# Tuning a minibinder against a fungal NTF2 domain

The target is an NTF2 domain-containing protein from Dothideomycetidae, possibly just one domain of it: MADHTPASEKPSHVLSDTDRTRISANVAQTFLETYHDALLSNRSTLASFYHPTIPSPTPNRTIPLISYNGTLLHSGEDFQNAYESMPYTYHEVQSMNASIINPCLDPGKSRTKGEAERNCSVAVQVSGFVRLNERKEGEMRGFAESFVLVPSSEEVRGRAGAGRGRDWVAVSQCFRWVV

The starting design is a 70-residue minibinder: MSKFLKEKLKKNPVAKEQYEFLKKKYGDLMDHPKAQKVLEDFFKKHGNKLTTSNEFQLRKRAKKAAEELQ

Predicted complex (target, then binder):
């Protein structure tokens, strides 16, 4: 009689370590490529890379939590506005690391491998350098940056600007220059 | 392809997937001895388990080799 578990529920799909490595790497590399391209040549789309602004449990903070070289920004729109005022930048990534940090983000939405792959958060660490002002002879500055990415919902994807949604959005970002 | 690399790809599914990805992307350039040496040296250094950082580095080095061959 104890074996009469709810007949309507199946065990959640458990991602292997290999699956987790491939999923997080693919999510991170895809996000970074499109994000860095937008920083270079399509800054009017930057806000779409971020979760819509909502209150954080932490007082006086919002989600997404954005720190740009020590300055807190309160939304993806604020980041976009600030970055549209910046000179030309070209980012070259030297190293990247990614990991799953919150598997089973939404209980009950991991019944298939496909659902499980979209039911997590991805932490990304990246470093490299940025050429400023000019591609060939601009100042080179080192940078380090981190993100926490979450899957976007159908509602969020519908609100990602000019009718184009994103599969993953940032809820946390920290950028800093490195000496 | 060297004996080491053939055995590595046969025994390691992650390495095989990375090779197939690179072969699909760069085609016959991955058959060039220079590109093969990049793959072999990488897998000798990193053993049987790839991290996300190592996958990024492998793809970056393979891209550079392919660009130099063109």
């Amino acid at each position: 009689m104890a074996d009469h578990t709810p007949a309507s529920e199946k065990p959640s799909h458990v991602l292997s370590d290999t699956d987790r490595t491939r999923i997080s790497a693919n999510v991170a590399q895809t996000f970074l490529e499109t994000y860095h391209d937008a920083l270079l040549s399509n800054r009017s789309t930057l806000a779409s890379f971020y979760h819509p602004t909502i209150p954080s449990p932490t007082p006086n903070r919002t989600i997404p939590l954005i720190s740009y070289n020590g300055t807190l920004l309160h939304s993806g729109e604020d980041f976009q506005n600030a970055y549209e005022s910046m000179p030309y930048t070209y980012h070259e990534v030297q190293s990247m690391n990614a990991s799953i940090i919150n598997p089973c983000l939404d209980p009950g939405k991991s019944r298939t491998k496909g659902e499980a792959e979209r039911n997590c958060s991805v932490a990304v660490q990246v470093s490299g350098f940025v050429r400023l002002n000019e591609r060939k002879e601009g100042e080179m500055r080192g940078f380090a940056e981190s993100f926490v990415l979450v899957p976007s919902s159908e509602e969020v994807r519908g609100r990602a600007g000019a009718g184009r949604g994103r599969d993953w959005v940032a809820v946390s970002q920290c950028f800093r220059w490195v000496v | 392809m060297s004996k080491f690399l053939k055995e590595k790809l046969k025994k390691n599914p992650v390495a095989k997937e990375q090779y197939e990805f690179l072969k699909k992307k760069y085609g016959d350039l991955m058959d060039h001895p220079k590109a093969q040496k990049v793959l072999e040296d990488f897998f000798k250094k990193h053993g049987n388990k790839l991290t996300t950082s190592n996958e990024f580095q492998l793809r970056k080095r393979a891209k550079k080799a392919a660009e130099e061959l063109q």

The site on the target pairs a helical face (T18, T21, R22, S24, A25, N26, Q29 and E33) with a strand running from V93 to A98. Nothing here has been measured, and all structures and outcomes are computed predictions. Each variant is compared with the parent, meaning the best design so far.

## E17D

What happens when binder E17, in helix 2, is shortened to aspartate? The starting design has no reliable placement on the target, so the glutamate has no assignable partners. The substitution is predicted to be neutral. The placement stays uncertain, and the parent is unchanged.

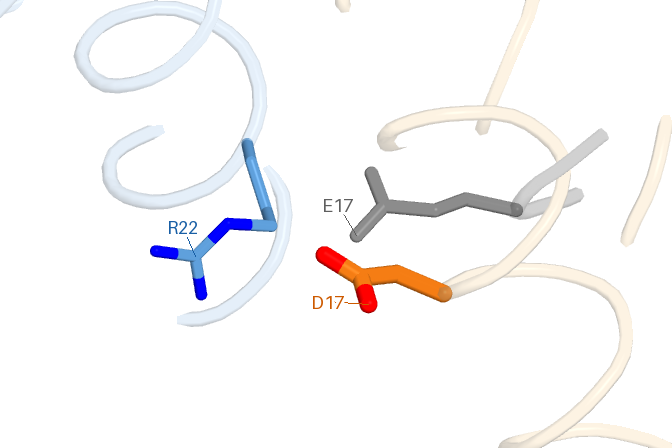
E17D near target R22, with the old side chain gray, the new one orange and target residues blue. Throughout, dashed lines are the polar contacts of just the one model drawn; the description keeps to bonds found in a majority of the models.

## E17Q

Does the charge at that position matter? E17Q keeps the side chain's length but turns its acid into an amide. Predicted affinity is about the same. With neither design convincingly docked, this says little about what the position prefers.

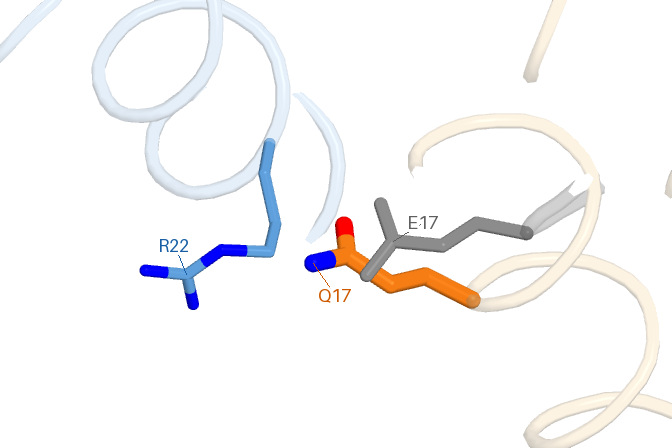
E17Q, shown with target R22.

## V14I

What does an extra carbon do at binder V14, another helix 2 residue without defined contacts? V14I is predicted to be tolerated, with no gain. The binder still does not settle on the target, so the starting design remains the parent.

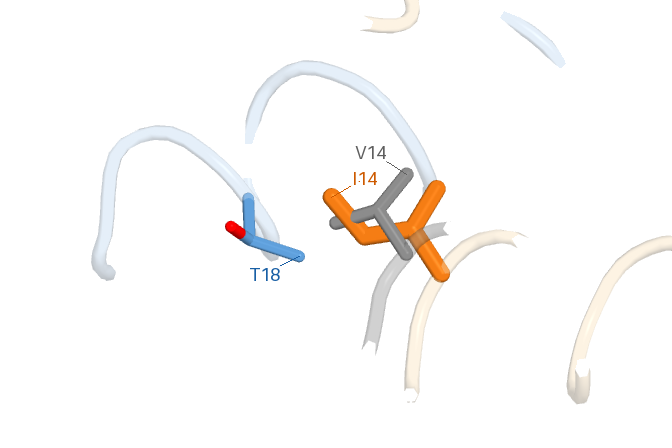
V14I beside target T18.

## E17N and T52S

How do two smaller side chains fare together? E17N puts a short amide in helix 2, while T52S removes a methyl group in helix 4. Predicted affinity is lower. There are no dependable contacts to explain why, and neither substitution can be blamed individually.

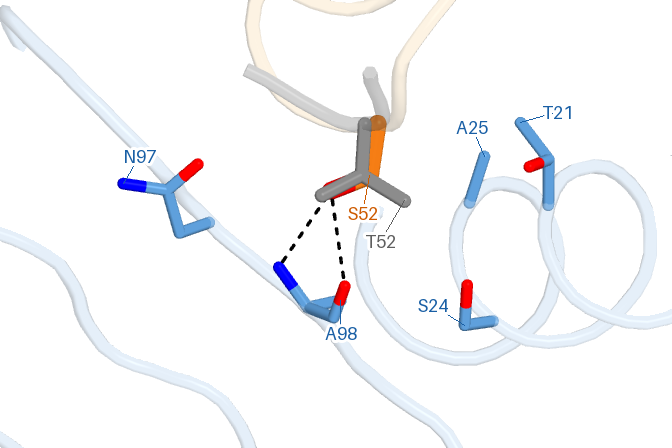
T52S among target T21, S24, A25, N97 and A98.

## E55L

What if binder E55, a helix 4 residue with no assignable partners, becomes leucine? Predicted affinity increases greatly, and this variant becomes the parent.

The binder now has a well-defined position, with helices 2 and 4 against the target. L55 itself only grazes target T21 and A25, so the gain may owe less to new packing than to removing a charge from beside a small, uncharged patch. Shielding a carboxylate from water is costly unless a partner compensates.

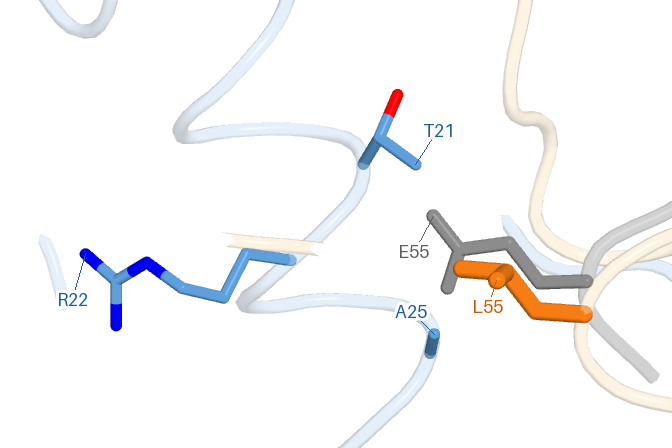
E55L with target T21, R22 and A25.

## L55R

Can arginine replace binder L55 in its light contact with target T21 and A25? L55R is predicted to be very damaging, and the parent keeps its leucine. The variant no longer docks reliably. Both charges fare poorly here, suggesting that the spot suits a nonpolar group, though arginine's bulk may also count.

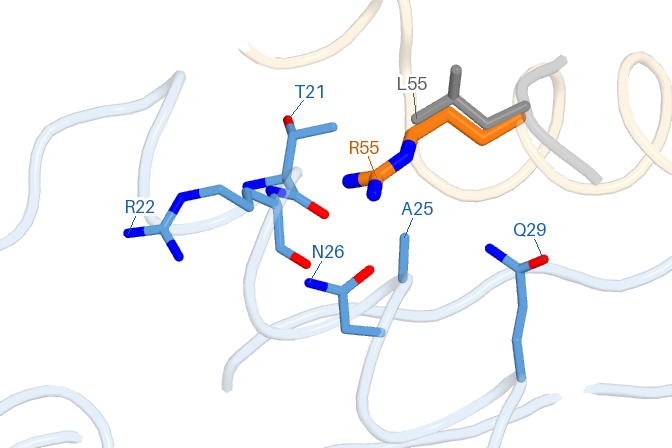
L55R overlaid on the parent's pose, with target T21, R22, A25, N26 and Q29.

## F56L

Binder F56, in helix 4, rests against V93, S95 and M96 of the target strand. How does leucine compare? Predicted affinity is much lower.

L56 reaches the same residues. Elsewhere, binder P13 and V14 pick up target T18 and T21 respectively, while binder T52 loses T21. A broad aromatic ring probably covers the strand better, and the smaller leucine may let the binder shift.

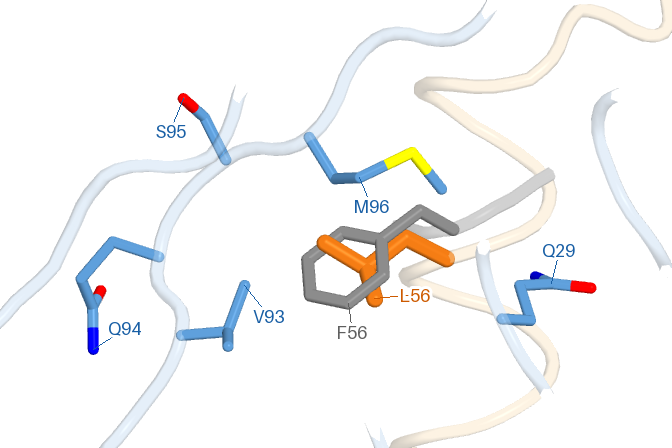
F56L against target Q29 and V93 to M96.

## T52I

Binder T52 nestles among target T21, S24, A25 and A98, hydrogen bonding to N97 and the backbone of A98. What follows if it becomes isoleucine? The substitution is predicted to diminish binding sharply, and the complex becomes uncertain. Isoleucine retains threonine's branching but is larger and lacks the hydroxyl, so it likely crowds the site while forfeiting those hydrogen bonds.

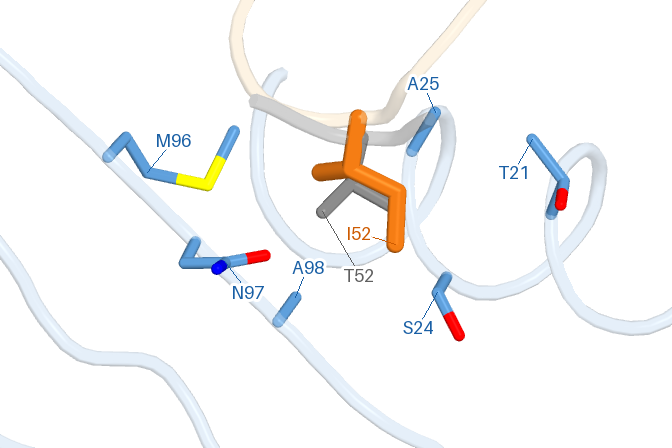
T52I surrounded by target T21, S24, A25 and M96 to A98.

## Q57Y

What does tyrosine do in place of binder Q57, which hydrogen bonds from helix 4 to the backbone of target Q94? Predicted affinity decreases. Y57 finds no lasting contact, presumably because its rigid ring cannot put a polar group where the flexible glutamine does.

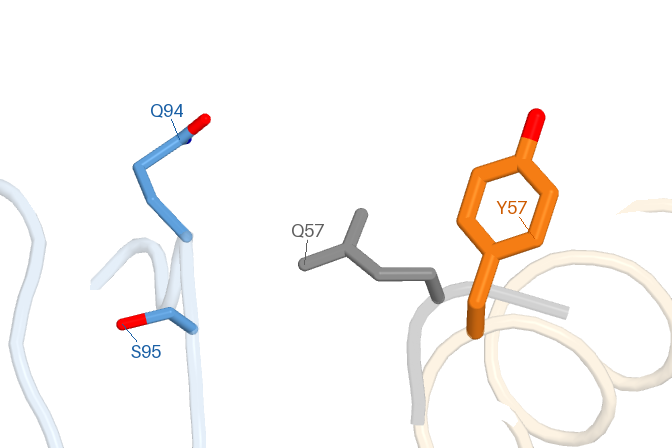
Q57Y near target Q94 and S95.

## L55P

Is proline an option at binder L55, where leucine brushes target T21 and A25? L55P is predicted to be strongly deleterious, and no trustworthy placement emerges. Although uncharged, proline lacks the backbone NH that helices use for hydrogen bonding. It probably distorts helix 4 between binder T52 and F56.

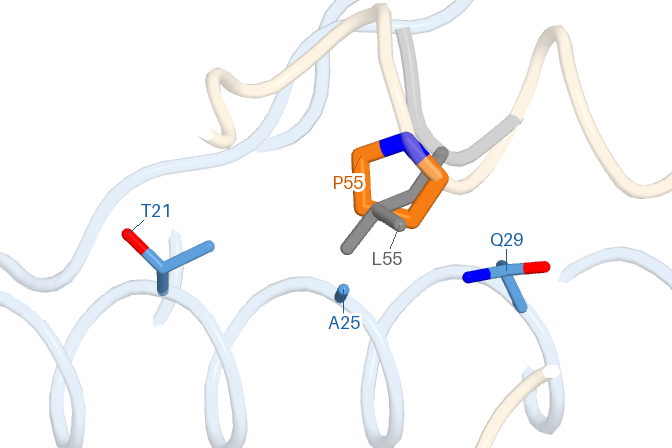
L55P superimposed on the parent's pose, with target T21, A25 and Q29.

## R59H

Binder R59, in helix 4, lies against target Q29 and hydrogen bonds to it. Can histidine do that job? Predicted affinity is lower with R59H. Histidine keeps both interactions, so the local contacts do not explain the drop. Binder E17 does lose its hydrogen bond to target N26, which hints at an indirect effect.

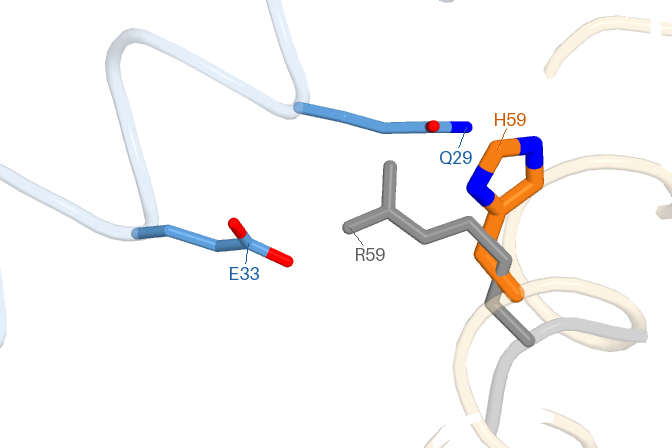
R59H with target Q29 and E33.

## E17N and F56A

Binder E17 leans on target R22 and hydrogen bonds to N26, while binder F56 covers target V93, S95 and M96. What if they become asparagine and alanine? Predicted affinity decreases steeply, and the binder's position is no longer clear. Losing the ring is a plausible cause, given F56L, but this pair cannot separate the two effects.

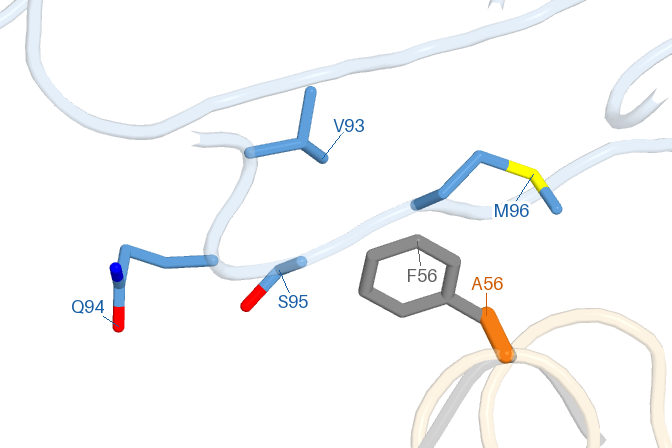
F56A laid onto the parent's pose, beside target V93 to M96.

## E17L

How does leucine serve at binder E17, next to target R22 and N26? E17L is predicted to be highly damaging. L17 still touches R22 but cannot hydrogen bond to N26. Contact alone seems insufficient in this polar patch, where an acid can both accept hydrogen bonds and complement the arginine's charge.

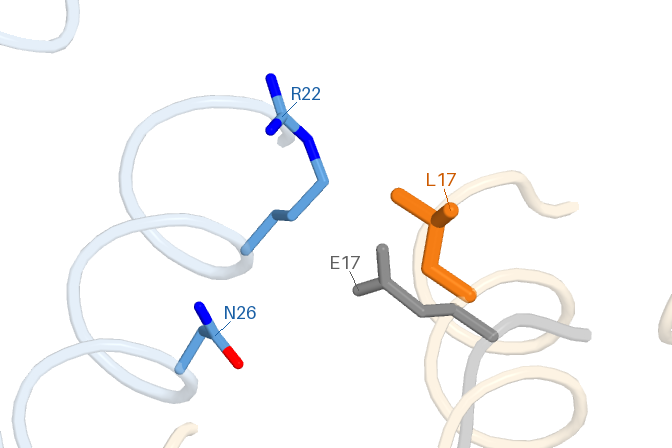
E17L facing target R22 and N26.

## K25L

Binder K25, farther along helix 2, forms a salt bridge with target E33. What is the effect of leucine here? K25L is predicted to diminish binding, so the parent still carries only E55L. L25 makes no persistent contact with the target, suggesting that the charge pair contributes and nothing replaces it.

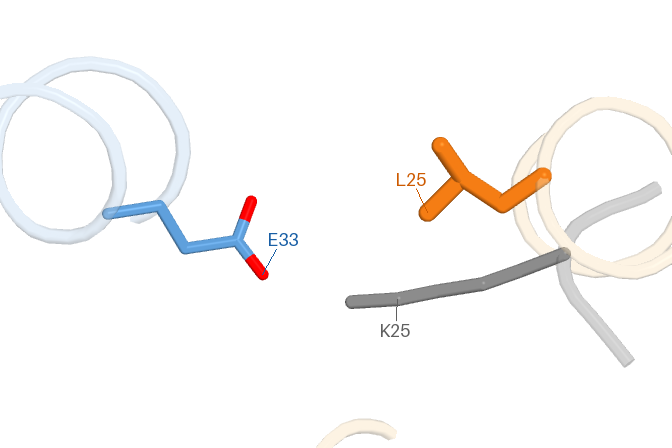
K25L, shown with target E33.

## V14I and F21V

In helix 2, binder V14 touches target T18, while binder F21 has no consistent target partner. What happens when the first grows to isoleucine and the second shrinks to valine? The pair is predicted to be beneficial, and both substitutions join the parent.

I14 reaches target T21 as well as T18, and V21 remains without a steady contact. The added packing is a tempting explanation, but V14I alone was tried only in the undocked starting design, so the credit belongs to the pair.

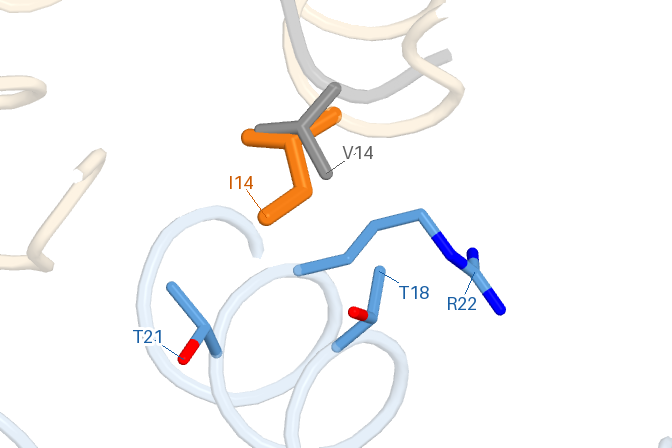
V14I with target T18, T21 and R22.

## E17Y and F56E

In this parent, binder E17 lies against target R22 and forms a salt bridge with it, and binder F56 still covers target V93, S95 and M96. Can the acidic and aromatic positions trade chemistry? With E17Y and F56E, predicted affinity is far lower. The variant cannot be placed reliably. Removing the charge pair and putting an acid beside nonpolar strand residues could both contribute.

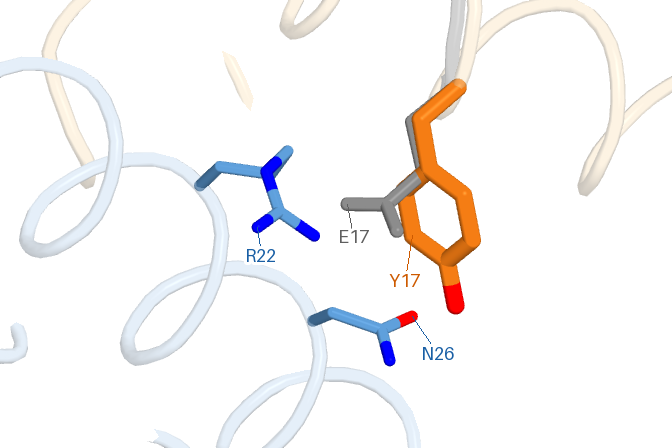
E17Y overlaid on the parent's pose, near target R22 and N26.

## L50Y

Binder L50 sits in a loop and just skims target T21. Does tyrosine make a difference? L50Y is predicted to be neutral and is not carried forward.

Y50 meets T21 just as lightly, as might be expected at the rim of an interface. Binder F56 gains contact with target Q29, while binder I14 loses target T21 and binder R59 loses a salt bridge to target E33. These shifts may roughly cancel.

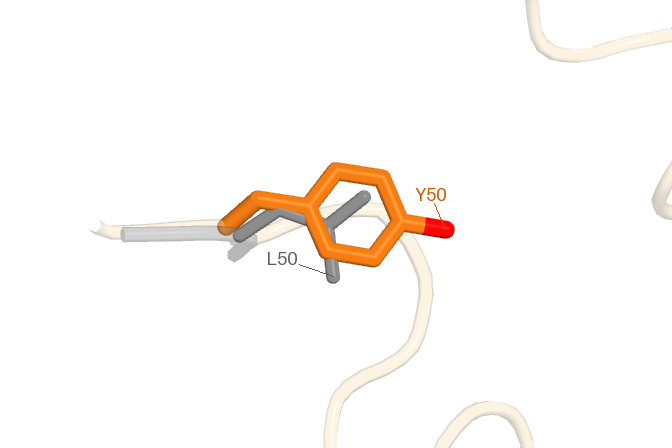
L50Y, with no target residue close enough to be drawn.

## E17D in the current parent

What does shortening binder E17 to aspartate do now that it is paired with target R22? Predicted affinity is higher, and the substitution is kept.

D17 stays against R22 but trades the salt bridge for a hydrogen bond to target N26. Binder R59 also bonds to N26, giving up its salt bridge with target E33. Meanwhile, binder F56 gains target Q29 and binder T52 loses target S24. The shorter acid may let both helices settle around N26. The same substitution is predicted to be neutral in the starting design, so its value probably depends on an interface already being in place.

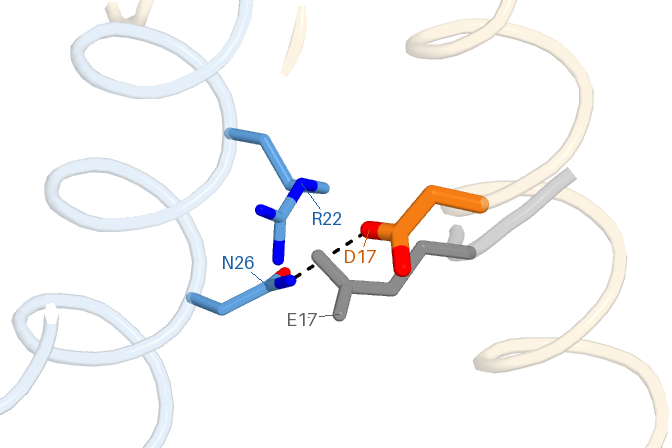
E17D beside target R22 and N26.

## The design with V14I, E17D, F21V and E55L

The best design overall has this sequence: MSKFLKEKLKKNPIAKDQYEVLKKKYGDLMDHPKAQKVLEDFFKKHGNKLTTSNLFQLRKRAKKAAEELQ

Its predicted affinity is far higher than that of the starting design, and its interface is modelled with confidence.

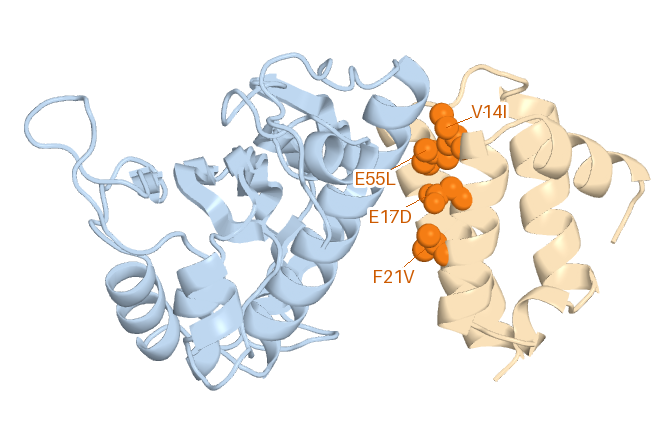
The final complex, with the target pale blue, the binder pale orange and side chains that differ from the start as orange spheres.

## What this target wants from a binder

Along binder helix 4, the predictions favor a nonpolar, helix-friendly leucine at 55, near target T21 and A25. They also favor a small hydroxyl-bearing threonine at 52, bonded to the backbone of target A98, and an aromatic ring at 56 over target V93, S95 and M96. Glutamine at 57 bonds to the strand's backbone, as does the untested K60, while arginine at 59 reaches target N26 and Q29.

Along helix 2, the predictions favor an acid at 17, preferably aspartate, beside target R22 and N26, and lysine at 25 opposite target E33. Binder P13 and I14 add nonpolar contact around target T18, with I14 favored in combination with V21.

The changes to avoid, as modelled, are a charge or proline at 55, a smaller nonaromatic residue at 56, isoleucine at 52, tyrosine at 57, histidine at 59, and leucine in place of the charges at 17 and 25.